# Side-chain swaps in a minibinder against a Ribonuclease 3 domain

The target was the DRBM domain of Ribonuclease 3 from *Nitratiruptor* sp.

Target sequence: DFKTALQEFTQAHYGITPTYKLLGSSGPDHKKEFEVAVLLHEETISTAKGRSKKAAQQEAAKEALKILKA

Starting minibinder: MSKRSLRRVARRIKRQFRRLKRIAKRLKKQAKDPRIKRRIKRVIRKITQLQKELAEAEKKHLSAKILKKFQNYANLYEVLVKRNRKRVKASQ

Co-folded model of the target and the binder:
């Protein structure tokens, strides 16, 4: 679970809990796509898209971990 | 931690914030993409806010816990400034 892993990482390294912001949605109802940002201290770390808000959050958390661990 | 050790740690953190702010200001001048400029401008504002908060903490009460919090923020902004440097390079 990338959201959990990100929270653990950012708590351990920065003492911060990540937040998630919905940037928007698009597409027809049966193929809706959501875009979400991960933020630390009000700064966007990553964005990602997904078929649900939850899926987009997981993808954004995965990308954020790659960025913070690089 | 002694009062002298706390002051030494605070000075180190202040130097890190000053350096990061200098780099960010240079990146802002180099950036041509207005979206990237806005991101960097916000980072500069946040570093400035953190500098102010650290100065206020020094006036009131410093502890190892408080300094760890600021060190953690400085390390985060190191990552964010490096990321914006890559964005500027990639956009030009």

All structures were computed, and each outcome was inferred from a model's rating of the predicted interface rather than measured.

## Trial 1: Leu76Phe and Lys82Arg

Swapping Leu76Phe and Lys82Arg into the starting design strengthened the modelled interaction. Both lay in the binder's third helix. Leu76 had rested against the target's Tyr14 and Leu40, and phenylalanine also reached Ile16, His41 and Ile45. Neither residue at binder position 82 made a lasting contact. The broad ring probably covered this largely hydrophobic patch better, although the swaps were not separated here. The pair became the template, the design on which further swaps were made.

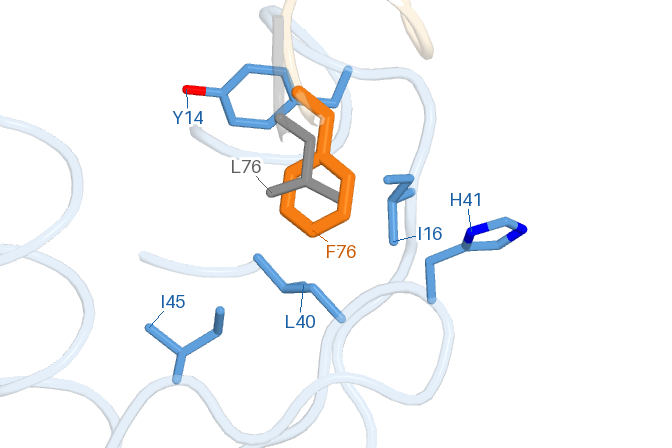
Leu76Phe, with the old side chain in gray, the new one in orange, and target Tyr14, Ile16, Leu40, His41 and Ile45 in blue. The close-ups each come from a single predicted structure, whose polar contacts are dashed; the description keeps to bonds found in a majority of the models.

## Trial 2: Lys89Ala

Lys89Ala, near the end of the third helix, was predicted to be harmless but no help. Neither side chain engaged the target consistently, which probably explained the indifference. The template kept its lysine.

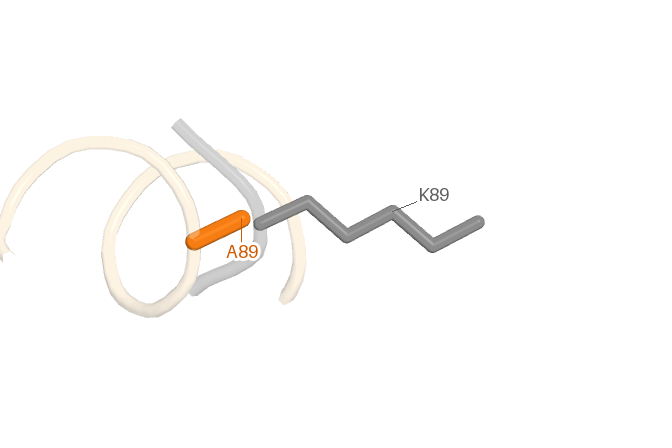
Lys89Ala, with no target residue near enough to draw.

## Trial 3: Tyr73His

Tyr73His gave a poorer predicted binder and was dropped. In the third helix, the tyrosine had leaned on the target's loop residues Ile16 and His41, whereas histidine reached only His41. The shorter reach need not have been the cause, since the swap also set one potentially positive ring beside another.

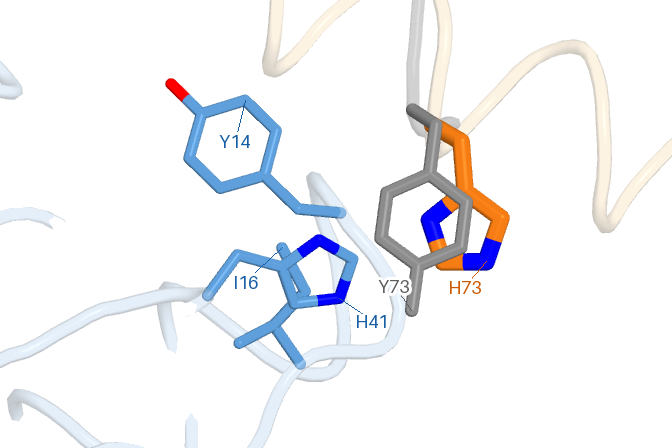
Tyr73His beside target Tyr14, Ile16 and His41.

## Trial 4: Tyr73Arg

With Tyr73Arg, the modelled interaction weakened, so tyrosine stayed. Arginine formed a hydrogen bond to target His41 but gave up Ile16. Meanwhile, the binder's Tyr77 lost both its hydrogen bond and its packing with that histidine. A long, positive side chain may have suited this loop poorly, and a new hydrogen bond did not guarantee a net gain.

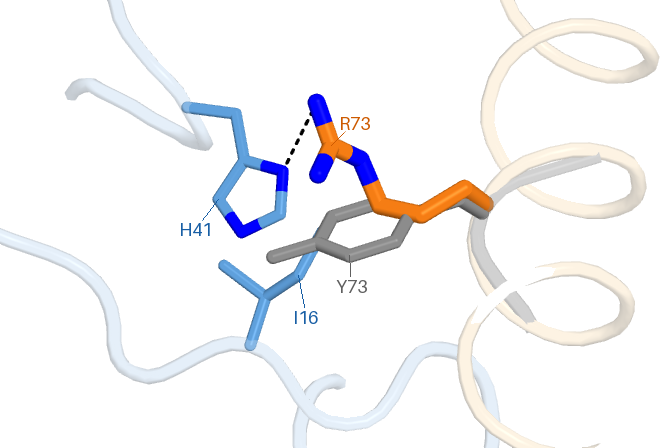
Tyr73Arg beside target Ile16 and His41.

## Trial 5: Phe76Lys and Tyr77Val

The combination of Phe76Lys and Tyr77Val was far inferior by the score and was discarded. The model could no longer place the binder with confidence. One swap put a charge where phenylalanine had covered the target's hydrophobic patch, and the other removed the tyrosine bonded to target His41. Either could have contributed.

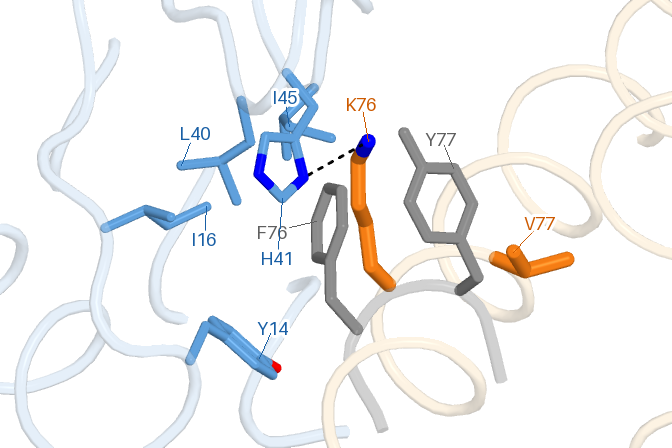
Phe76Lys and Tyr77Val, with target Tyr14, Ile16, Leu40, His41 and Ile45.

## Trial 6: Arg83Phe and Arg87His

Together, Arg83Phe and Arg87His left predicted binding about the same, and the template stood. Late in the third helix, Arg83 had lain against target Ile67 and donated a hydrogen bond to the backbone of Ile45. Phenylalanine retained only the packing. Binder Arg87 had grazed target Thr44, while histidine found no regular partner. The hydrogen bond seemed dispensable, though opposing effects could have cancelled.

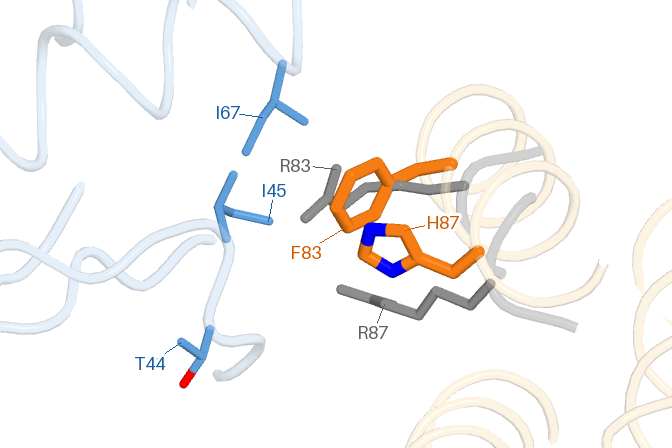
Arg83Phe and Arg87His, with target Thr44, Ile45 and Ile67.

## Trial 7: Asn72Trp

Asn72Trp was predicted to be harmful and was not kept. The third-helix asparagine had touched target Tyr14, and tryptophan spread across His13, Tyr14 and Gly15. The added contact did not account for the decline, but so large a ring may have crowded the end of this target helix.

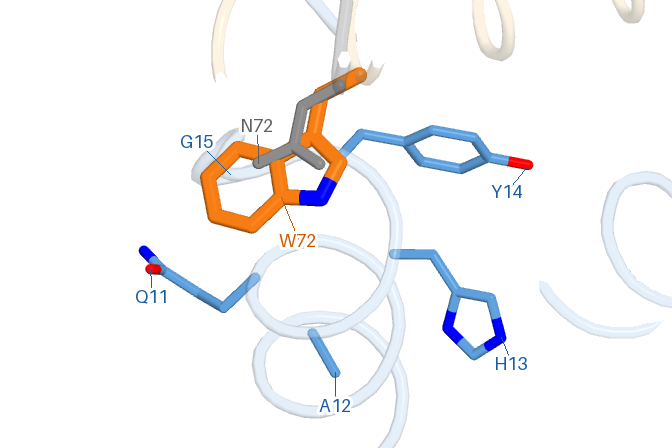
Asn72Trp beside the target stretch from Gln11 to Gly15.

## Trial 8: Phe76Glu and Leu80Lys

Phe76Glu with Leu80Lys made a much poorer predicted binder, which was rejected. No reliable docking arrangement emerged. Phe76 had covered the target patch around Tyr14 and Leu40, and Leu80, one helical turn along, had rested on target Glu43. Burying charges in their place would carry a high cost in lost hydration, a plausible explanation that singled out neither swap.

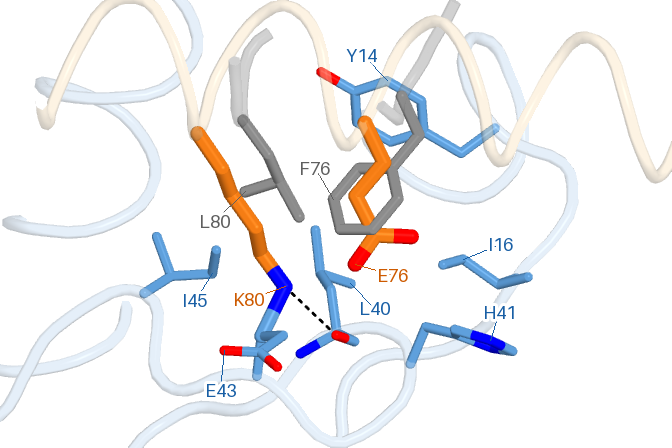
Phe76Glu and Leu80Lys, with target Tyr14, Ile16, Leu40, His41, Glu43 and Ile45.

## Trial 9: Arg83Ile

Arg83Ile alone was superior by the score and entered the template. Isoleucine gave up arginine's hydrogen bond to the backbone of target Ile45 but still packed against Ile67. Elsewhere, binder Arg87 gained a hydrogen bond to the backbone of target Thr44, and binder Phe76 lost touch with Ile45. A compact hydrocarbon side chain probably suited the nonpolar Ile67 better than a long, charged one.

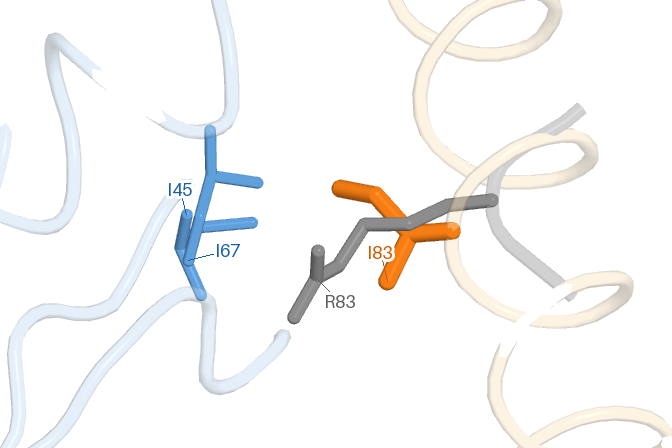
Arg83Ile beside target Ile45 and Ile67.

## Trial 10: Lys46Glu and Tyr77Val

Introducing Lys46Glu and Tyr77Val weakened the modelled interaction, and neither was retained. Lys46, in the binder's second helix, had formed a salt bridge with target Glu42, which a like-charged glutamate could not do. Valine lost Tyr77's hydrogen bond and packing with target His41. New contacts from binder Val79 to target Tyr14 and from binder Arg82 to the backbone of target Leu68 apparently did not compensate. The cost could not be divided between the swaps.

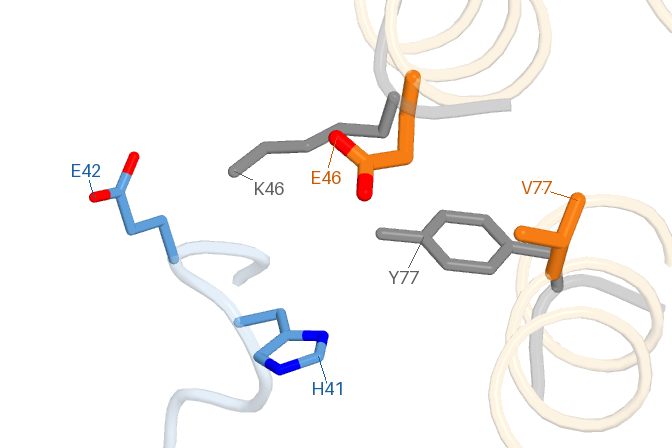
Lys46Glu and Tyr77Val, with target His41 and Glu42.

## Trial 11: Tyr73Glu

Tyr73Glu produced a better predicted binder and was carried forward. Glutamate exchanged tyrosine's packing on target Ile16 and His41 for a hydrogen bond to His41. Binder Asn75 gained contact with target Tyr14, although binder Tyr77 lost its hydrogen bond to His41 and Lys46 its salt bridge.

Histidine, arginine and glutamate at position 73 had all abandoned Ile16, and arginine had also bonded to His41, so neither feature explained their differing outcomes. Charge offered a likelier reason: a carboxylate accepts hydrogen bonds well and would complement any positive charge on the target's histidine.

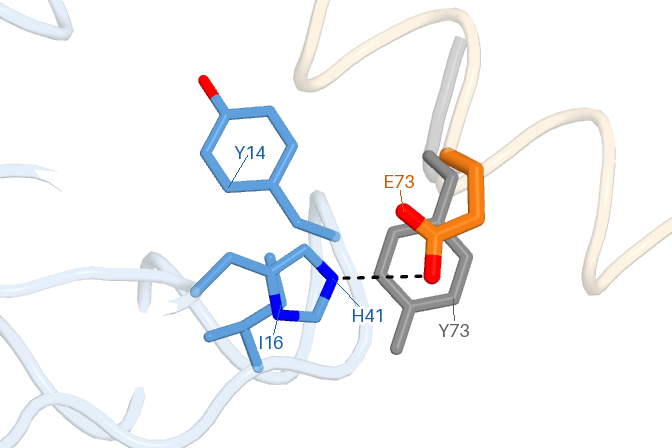
Tyr73Glu beside target Tyr14, Ile16 and His41.

## Trial 12: Arg87Met

The modelled interaction hardly changed with Arg87Met, and arginine remained. Methionine could not reproduce the hydrogen bond to the backbone of target Thr44, but the binder's Arg39 formed one instead, perhaps offsetting the loss.

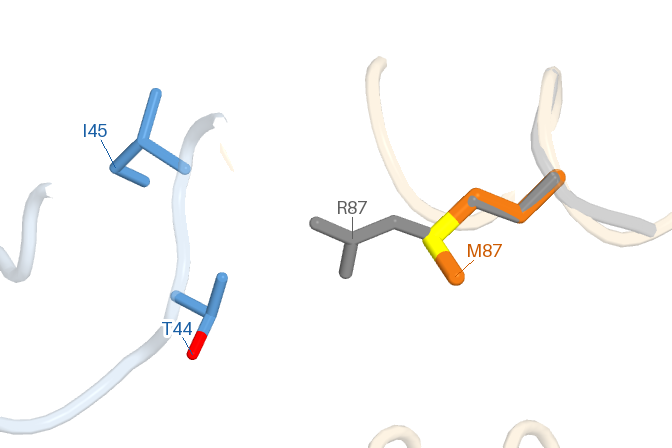
Arg87Met beside target Thr44 and Ile45.

## Trial 13: Phe76Gln and Arg82Leu

Phe76Gln and Arg82Leu were predicted to be very harmful together and were set aside. The binder's placement became uncertain. Arg82 had only brushed target Ala70, whereas Phe76 had covered target Tyr14, Ile16, Leu40 and His41. Suspicion therefore fell mainly on the polar glutamine, though it was not tested alone.

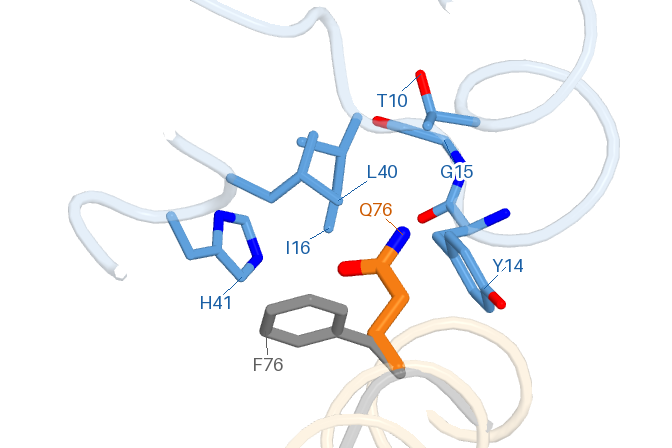
Phe76Gln, with the variant laid onto the earlier design's pose, near target Tyr14, Ile16, Leu40 and His41.

## Trial 14: Phe76Leu

Restoring the original residue through Phe76Leu made the modelled interaction much weaker, so phenylalanine stayed. Leucine touched the same target residues, Tyr14, Ile16, Leu40 and His41, while binder Val79 lost contact with target Leu68. This single swap isolated the value of Phe76. Being hydrophobic was not enough, and a flat aromatic ring probably filled the site more closely than a smaller, branched side chain.

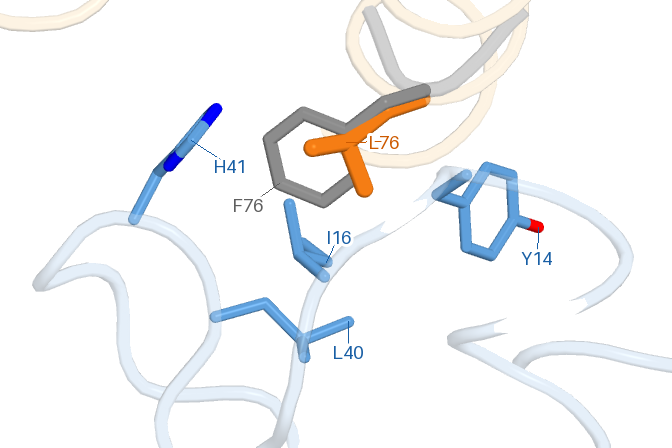
Phe76Leu among target Tyr14, Ile16, Leu40 and His41.

## Trial 15: Arg87Leu

Arg87Leu was neither superior nor inferior by the score, leaving the template unchanged. As with methionine, the hydrogen bond to the backbone of target Thr44 passed to binder Arg39. Position 87 appeared tolerant, possibly because another donor was available.

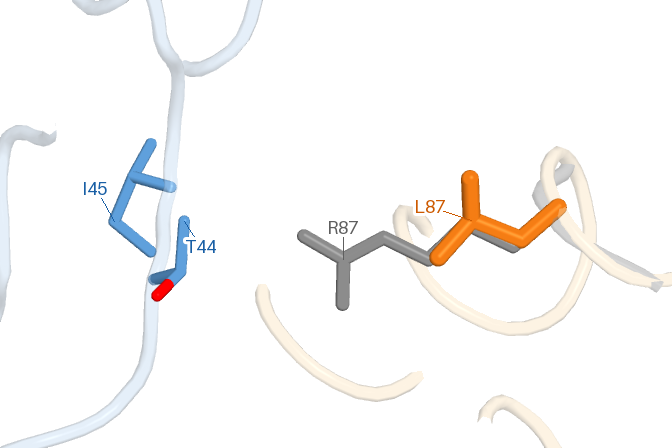
Arg87Leu beside target Thr44 and Ile45.

## Trial 16: Leu80Tyr and Ile83Asn

A far poorer predicted binder resulted from Leu80Tyr and Ile83Asn, and both were dropped. The model found no trustworthy position for it on the target. In the template, Leu80 lay against target Glu43, and Ile83 against target Ile45 and Ile67. Tyrosine may have been too bulky, or asparagine a poor match for the isoleucines, but the pair could not distinguish these explanations.

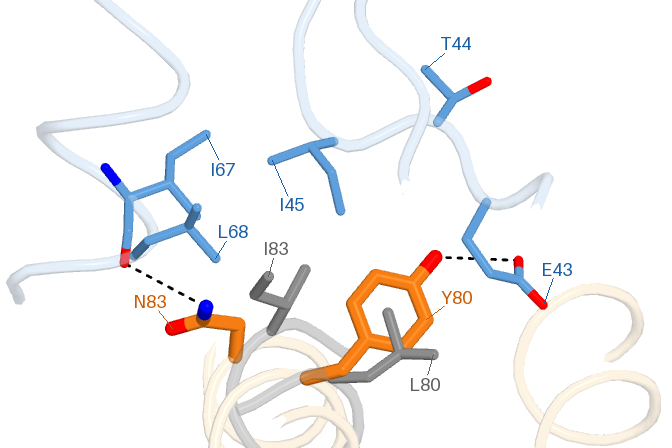
Leu80Tyr and Ile83Asn, with target Glu43, Thr44, Ile45, Ile67 and Leu68.

## Trial 17: Tyr77Gln

Tyr77Gln sharply weakened the modelled interaction and was rejected. By then the tyrosine only skimmed target His41, and glutamine made no persistent contact, so the direct change explained little. However, binder Glu73 lost its hydrogen bond to His41, and binder Val79 left target Leu68. Tyr77 may have helped seat the third helix so that its neighbours could engage.

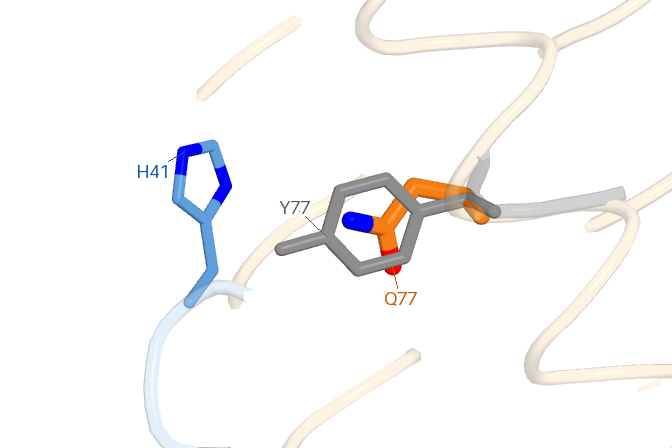
Tyr77Gln beside target His41.

## Trial 18: Asn72Gly and Val79Ala

Asn72Gly and Val79Ala were jointly predicted to be helpful, and the template took both. Asn72 had packed against target Tyr14, and Val79 against Tyr14 and Leu68. Glycine made only glancing contact with His13 and Tyr14, as did alanine with Tyr14 and Leu68. Binder Asn75 gained a hydrogen bond to the backbone of target His13, while binder Ile83 lost target Ile45. Smaller residues may have let the helix settle closer, consistent with tryptophan's poor showing at position 72, but neither swap could be credited alone.

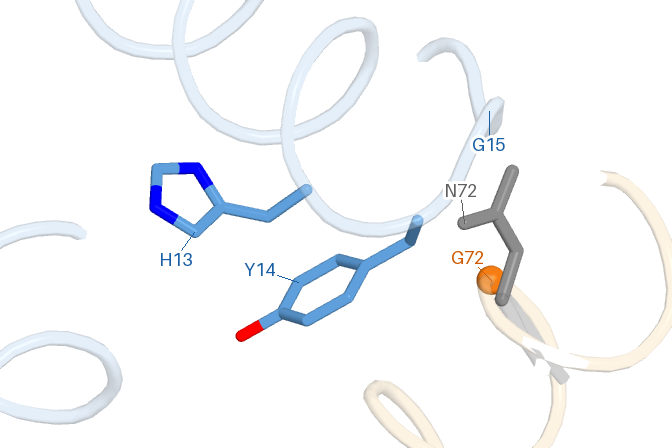
Asn72Gly beside target His13, Tyr14 and Gly15.

## Trial 19: Ser5Asn

Ser5Asn made no appreciable difference to predicted binding and was not adopted. The position lay in the binder's first helix, where neither polar side chain had a steady partner on the target.

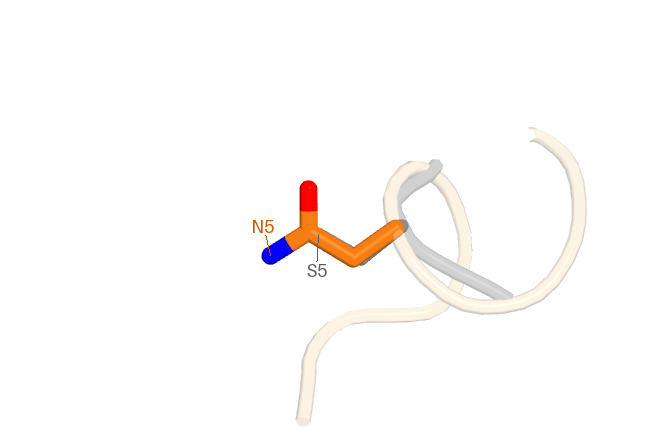
Ser5Asn, with no target residue close enough to appear.

## The final design

The best design was the template from trial 18, carrying Asn72Gly, Tyr73Glu, Leu76Phe, Val79Ala, Lys82Arg and Arg83Ile. It was a far better predicted binder than the start, with a confidently modelled interface.

Final sequence: MSKRSLRRVARRIKRQFRRLKRIAKRLKKQAKDPRIKRRIKRVIRKITQLQKELAEAEKKHLSAKILKKFQGEANFYEALVRINRKRVKASQ

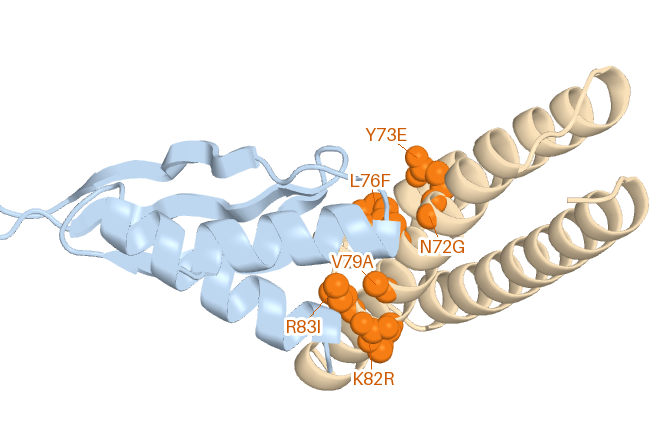
The final complex, with the target in pale blue, the binder in pale orange and the side chains that differ from the start as orange spheres.

## What this target wants from a binder

The predictions favored an interface carried by the binder's third helix and centred on Phe76, whose ring covered target Tyr14, Ile16, Leu40 and His41. On the binder, they also favored an acidic residue at 73 facing target His41, tyrosine retained at 77, and a compact hydrophobic residue at 83 against target Ile67. Small residues at 72 and 79 were favored as a pair. Leu80, resting on target Glu43, was replaced only within pairs, both of which fared badly.

Polar contacts completed the modelled interface. Binder Arg42 formed a salt bridge with target Glu43, while binder Asn75 bonded to the target backbone at His13, Arg82 at Leu68 and Ala70, and Arg87 at Thr44. Of these, only Arg87 was swapped alone, and it proved replaceable, as did binder positions 5 and 89.

The predictions argued against tryptophan at 72, histidine or arginine at 73, glutamine at 77 and even leucine at 76. Charged or polar residues at 76, though tried only alongside other swaps, always accompanied the loss of a confidently placed binder.